# Nanobody mutations at the Leu8 site of immunity protein 50

A loop leucine near the N-terminus of the target lay among valine, phenylalanine, tyrosine and glutamine side chains of a 116-residue nanobody. That target was immunity protein 50 of a polymorphic toxin system from the Rhizobium/Agrobacterium group. Nothing here was measured; all structures and outcomes were predicted.

Target sequence: MKAVAEKLVWTDADFADMGWHDAQLYSISFPDDNHQIRLDIDYIFNWHWQNNHCLGWDVAPCDIIFQSVSDLRIDIDMRNNFPLCINDIRRSNKRATGTFTSWDYAVELDLGVIKFVATGYTQTLRQQPIFSNSQSLTHR

Starting nanobody: QLQLVESGGGLVQAGGSLRLSCTASGSIFVMGWFRQGPGKEREFVAYIKWESGSTYYADSVKGRFTISRDNAKNTLYLQMNSLKSEDTAVYYCAAVSESDPNNQVWGKGTRVTVSS

Residues were numbered sequentially along each chain, not by an antibody scheme. The site centered on two target segments: Glu6 to Thr11, including that leucine, Leu8, and a strand and loop from Thr122 to Gln128. Binder Arg42 formed a salt bridge with target Glu6, as did binder Lys49 with target Asp63. Each mutant was made from, and compared with, the best nanobody so far, called the template.

## p.Met31Glu and p.Gln104Leu

The mutant carrying p.Met31Glu and p.Gln104Leu ranked far worse than the starting design. Binder Gln104 had hydrogen-bonded to the backbone of target Glu6 and Leu8 and packed against Lys7 and Leu8, while binder Met31 had grazed Leu8. The mutant could not be placed reliably on the target. A leucine side chain cannot form those bonds, and glutamate may have been unwelcome beside a hydrophobic residue, so either mutation could have been responsible.

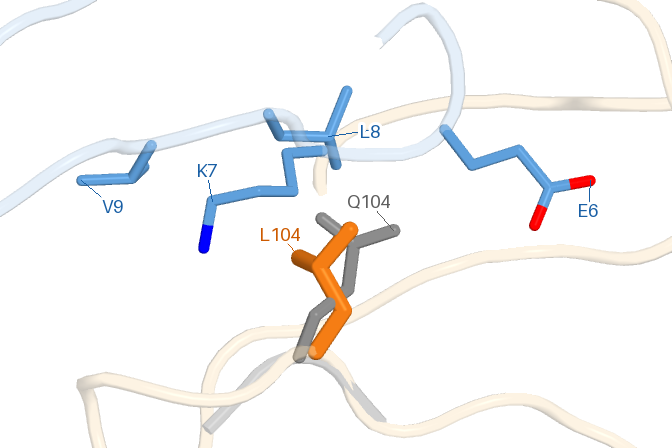
The p.Gln104Leu mutation is overlaid on the template pose, with the old side chain gray, the new one orange and target Glu6, Lys7, Leu8 and Val9 blue. Dashes in these pictures mark polar contacts in a single prediction; a bond that most other predictions lack is treated as absent in the text.

## p.Tyr56Met

On its own, p.Tyr56Met outperformed the starting design in silico. Tyrosine had rested against target Arg126, whereas methionine lay along Leu125, Arg126, Gln127 and Gln128. Its flexible side chain may have followed this stretch more comfortably than a rigid ring. This mutant became the template.

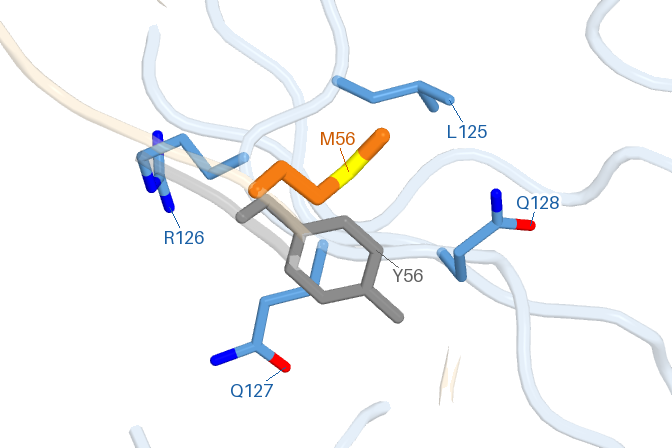
The p.Tyr56Met mutation is shown beside target Leu125, Arg126, Gln127 and Gln128.

## p.Ser97Gly and p.Pro101Leu

Together, p.Ser97Gly and p.Pro101Leu were expected to enhance affinity, and both were carried forward. Binder position 97 had no persistent target contact before or after. Proline had packed against target Thr122, while leucine only brushed Val9, Thr11 and Thr122, and binder Phe29 lost its contact with target Thr124. The contacts did not explain the gain; gaining a glycine and losing a proline may have let the binder loop relax.

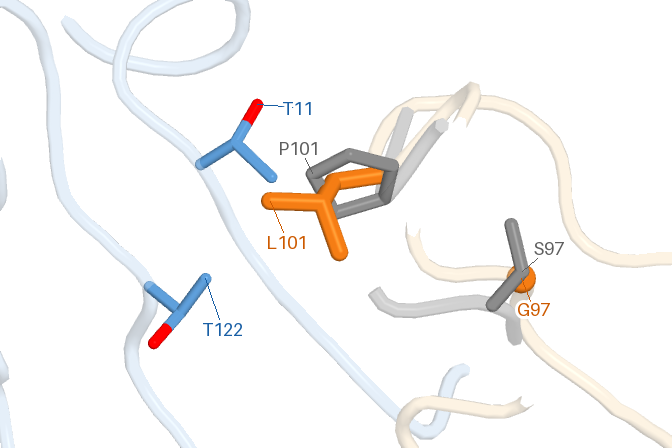
The p.Pro101Leu and p.Ser97Gly mutations appear with target Thr11 and Thr122.

## p.Met31Ile and p.Tyr47Asn

With p.Met31Ile and p.Tyr47Asn, the design ranked better and became the new template. Isoleucine gave up methionine's faint contact with target Leu8. Asparagine still packed against Leu8 but lacked tyrosine's hydrogen bond to the backbone of target Leu125. That bond appeared dispensable, although the contacts offered no reason for the improvement and neither mutation could be credited alone.

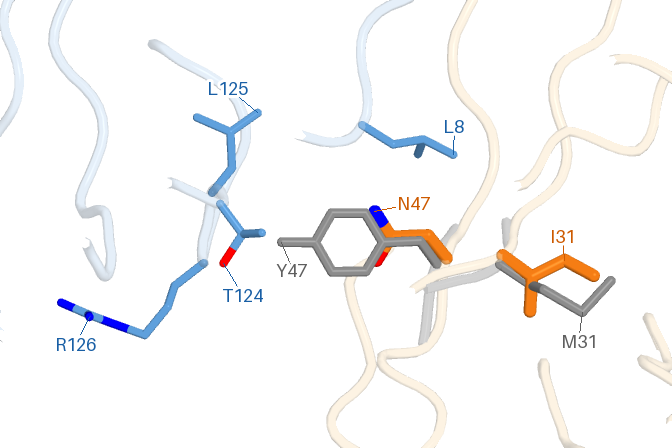
Target Leu8, Thr124, Leu125 and Arg126 are drawn with p.Tyr47Asn and p.Met31Ile.

## p.Met56Tyr and p.Asn102Ser

Combining p.Met56Tyr with p.Asn102Ser gave a mutant that ranked worse, so the template stood. Serine lost asparagine's hydrogen bond to target Thr11 and only skimmed Thr11 and Ala13, perhaps being too short. The restored tyrosine touched the same target residues as methionine, Leu125 to Gln128, so reach alone was unlikely to explain methionine's earlier advantage. Both mutations may have contributed.

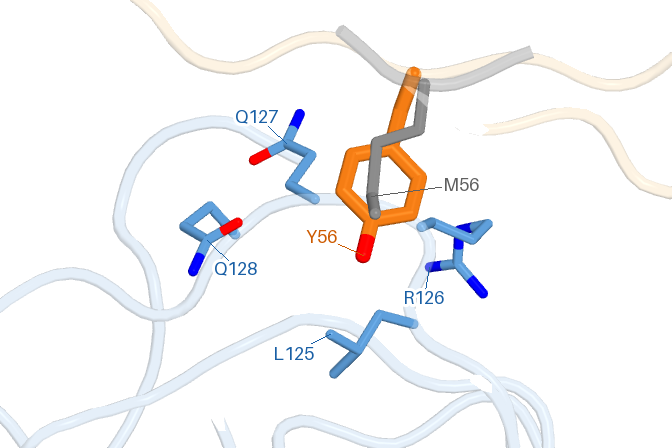
The p.Met56Tyr mutation is shown with target Leu125 through Gln128.

## p.Asn47His and p.Asn102Trp

The pair p.Asn47His and p.Asn102Trp underperformed in silico by a wide margin. Histidine preserved the contact with target Leu8. Tryptophan packed against target Thr11 and hydrogen-bonded to Asp12 instead of Thr11. Elsewhere, binder Gln104 gained contact with target Lys7, and binder Lys49 left target Thr124. The larger side chains may have shifted the nanobody across the site.

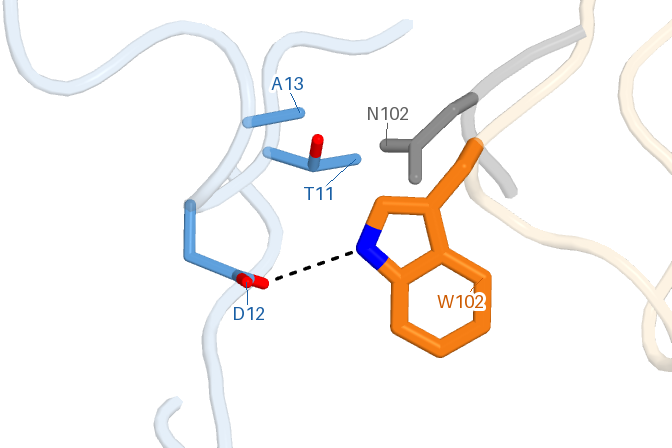
The p.Asn102Trp mutation appears beside target Thr11, Asp12 and Ala13.

## p.Leu101His and p.Gln104Met

Introducing p.Leu101His and p.Gln104Met was expected to reduce affinity sharply. No dependable model of the complex emerged. In the template, binder Leu101 had only grazed target Thr11 and Thr122, whereas Gln104 had bonded to the target backbone. Losing the glutamine amide seemed the likelier cause, though histidine could not be excluded.

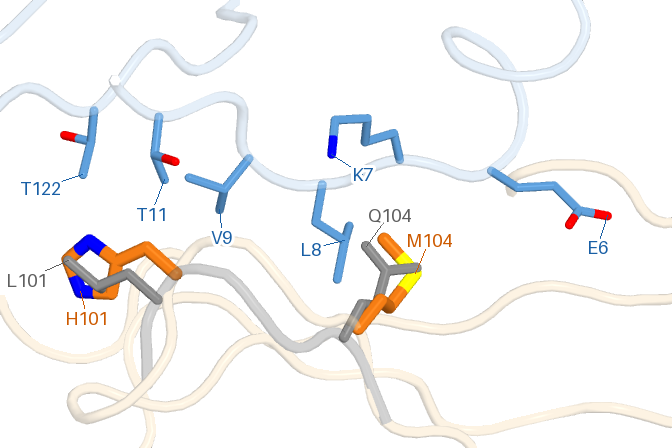
The p.Gln104Met and p.Leu101His mutations are overlaid on the template pose near target Glu6 through Val9, Thr11 and Thr122.

## p.Val96Ile

The single mutation p.Val96Ile ranked worse than the template. Both side chains packed against target Val9, and binder Gln104 picked up a contact with target Lys7. No lost contact accounted for the decline; possibly the extra carbon fitted poorly in a space that valine already filled.

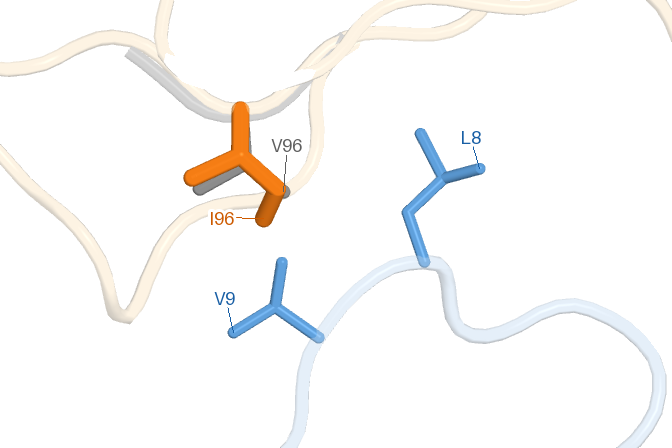
Target Leu8 and Val9 are drawn with p.Val96Ile.

## p.Leu101Thr and p.Asn102Ile

A mutant bearing p.Leu101Thr and p.Asn102Ile underperformed the template in silico. Threonine made firmer contact with target Thr122 than leucine had. Isoleucine leaned on target Ala13 but had no polar group to keep the hydrogen bond to Thr11. The added packing may have been a poor exchange for that bond.

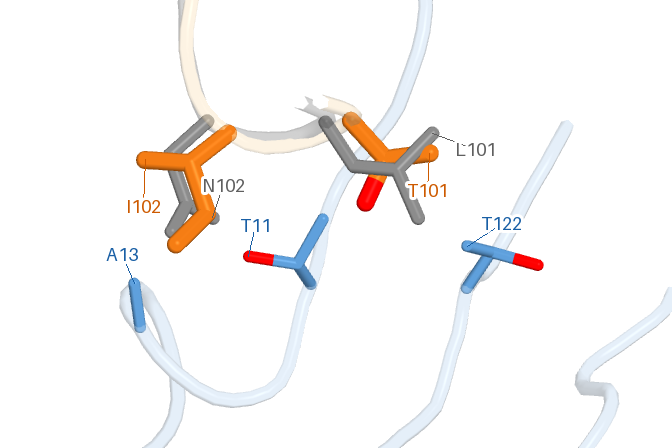
The p.Leu101Thr and p.Asn102Ile mutations are shown with target Thr11, Ala13 and Thr122.

## p.Val30Ala and p.Asn102Asp

Reduced affinity was expected from p.Val30Ala with p.Asn102Asp. Valine had sat against target Leu8 and Val9, which alanine scarcely reached. Aspartate retained the hydrogen bond to target Thr11, while binder Val96 and Gln104 gained contacts with target Leu8 and Lys7, respectively. Thinner hydrophobic cover was one plausible cause, and a new negative charge near target Asp12 was another.

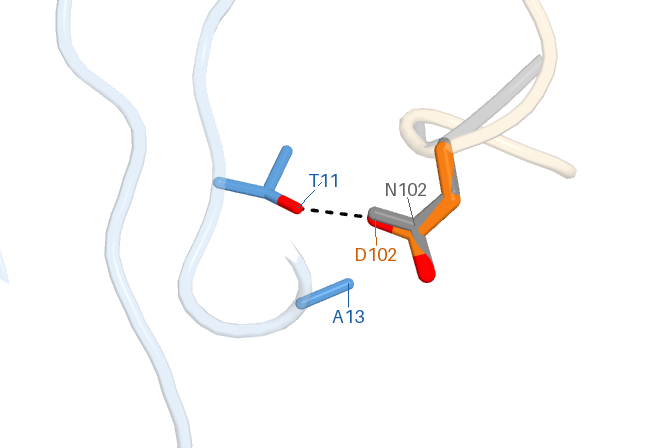
The p.Asn102Asp mutation appears with target Thr11 and Ala13.

## p.Met56Thr and p.Val96Ile

When p.Met56Thr accompanied p.Val96Ile, the mutant ranked far worse. Threonine hydrogen-bonded to the backbone of target Arg126 and touched Arg126 and Gln127, but no longer reached Leu125 or Gln128. Isoleucine contacted target Leu8 and Val9. Because p.Val96Ile alone had cost less, the short, branched threonine probably deepened the loss despite its new bond.

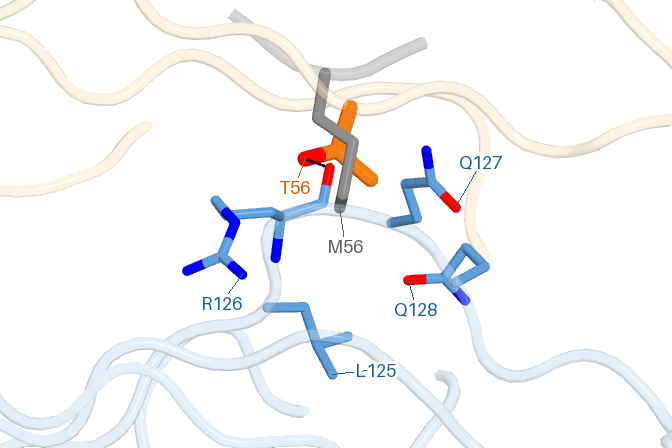
Target Leu125 through Gln128 are drawn beside p.Met56Thr.

## p.Lys49Asn

By itself, p.Lys49Asn was expected to reduce affinity. In the template, lysine packed against target Thr124, though it no longer showed its initial hydrogen bond to that residue or its salt bridge to Asp63. Asparagine made no lasting target contact, suggesting that it was too short to reach the strand.

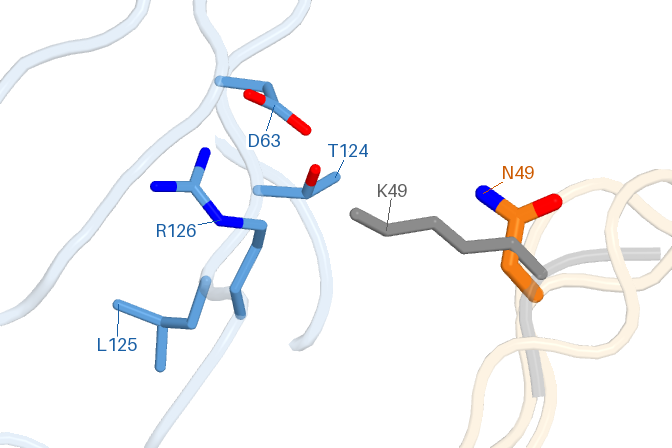
The p.Lys49Asn mutation is shown with target Asp63, Thr124, Leu125 and Arg126.

## p.Val30Leu and p.Gln104Val

In silico, p.Val30Leu with p.Gln104Val underperformed severely. The mutant's placement was too uncertain for its contacts to be read. Valine at binder position 104 could not reproduce glutamine's side-chain hydrogen bonds, and leucine at 30 may have crowded target Leu8 and Val9, where the smaller valine had fitted.

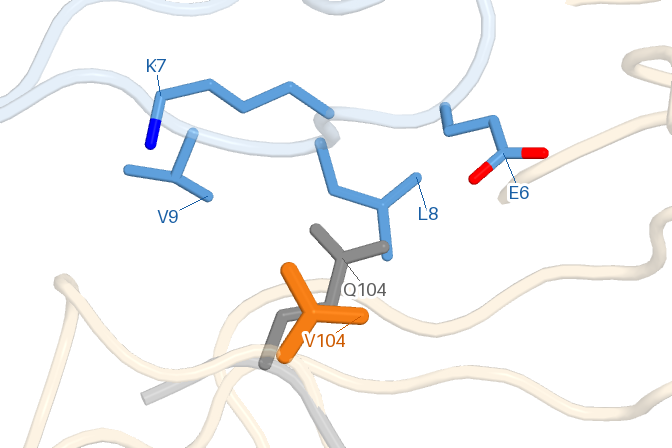
The p.Gln104Val mutation is laid onto the template pose beside target Glu6 through Val9.

## p.Leu101Thr and p.Gln104Val

The combination of p.Leu101Thr and p.Gln104Val ranked far worse. It too lacked a reliable bound arrangement. Threonine at 101 had been compatible with a defined complex in an earlier mutant, so suspicion fell mainly on the loss of glutamine's bonds to target Glu6 and Leu8.

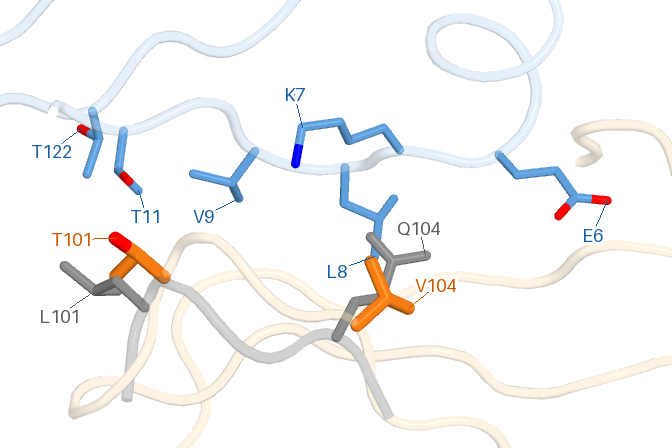
The p.Gln104Val and p.Leu101Thr mutations are superimposed on the template pose with target Glu6 through Val9, Thr11 and Thr122.

## p.Lys49Ile and p.Gln104Met

Pairing p.Lys49Ile with p.Gln104Met produced a mutant that ranked worse. Isoleucine kept the contact with target Thr124. Methionine lay against target Glu6, Lys7 and Leu8 without the backbone hydrogen bonds. A complex could therefore be modelled without glutamine, although the missing bonds, the missing lysine charge or both may have carried a cost.

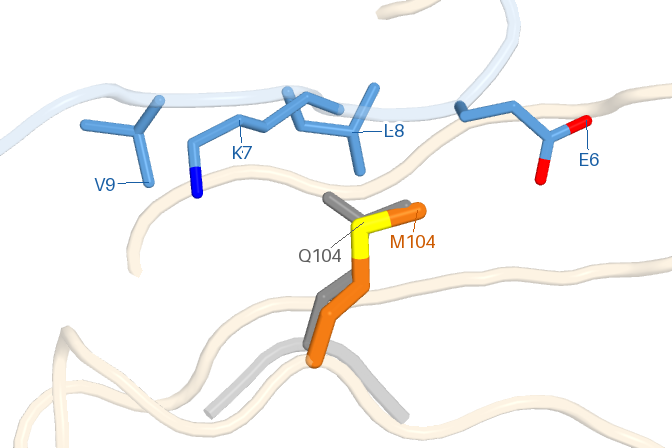
The p.Gln104Met mutation appears with target Glu6, Lys7, Leu8 and Val9.

## The final design and the preferences of the site

The best design carried p.Met31Ile, p.Tyr47Asn, p.Tyr56Met, p.Ser97Gly and p.Pro101Leu. It ranked far better than the starting nanobody, and its interface was predicted with confidence.

Final nanobody: QLQLVESGGGLVQAGGSLRLSCTASGSIFVIGWFRQGPGKEREFVANIKWESGSTMYADSVKGRFTISRDNAKNTLYLQMNSLKSEDTAVYYCAAVGESDLNNQVWGKGTRVTVSS

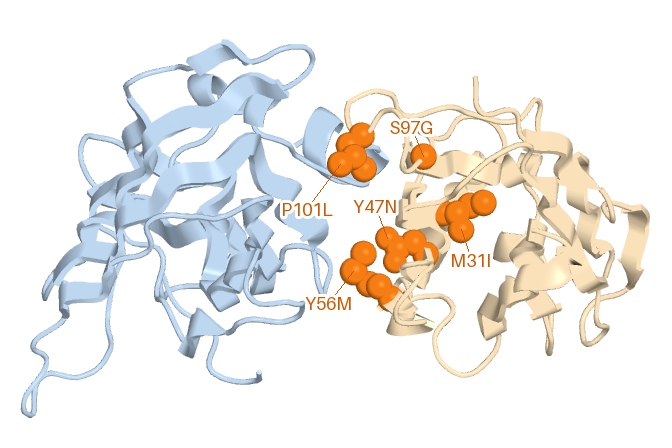
The whole final complex is shown with the target pale blue, the binder pale orange and side chains that differ from the start as orange spheres.

Around target Leu8 and Val9, the predictions favored compact hydrophobic side chains, with valine at binder positions 30 and 96. Beside them, they favored amides: binder Gln104 bonding to the backbone of target Glu6 and Leu8, and binder Asn102 to target Thr11. Every mutant that replaced either amide ranked lower, although each also carried a second mutation. On the other target segment, long, flexible side chains were preferred, with binder Met56 along Leu125 to Gln128 and binder Lys49 against Thr124.

Binder Phe29, Phe34, Phe44 and Trp106 supplied aromatic packing and Arg42 the salt bridge to target Glu6, but none was varied. Binder Ile31 with Asn47, and Gly97 with Leu101, were supported only as pairs. Overall, the predictions favored keeping the polar contacts and avoiding hydrophobic replacements at 102 and 104, shorter side chains at 49 and 56, and added bulk at 96.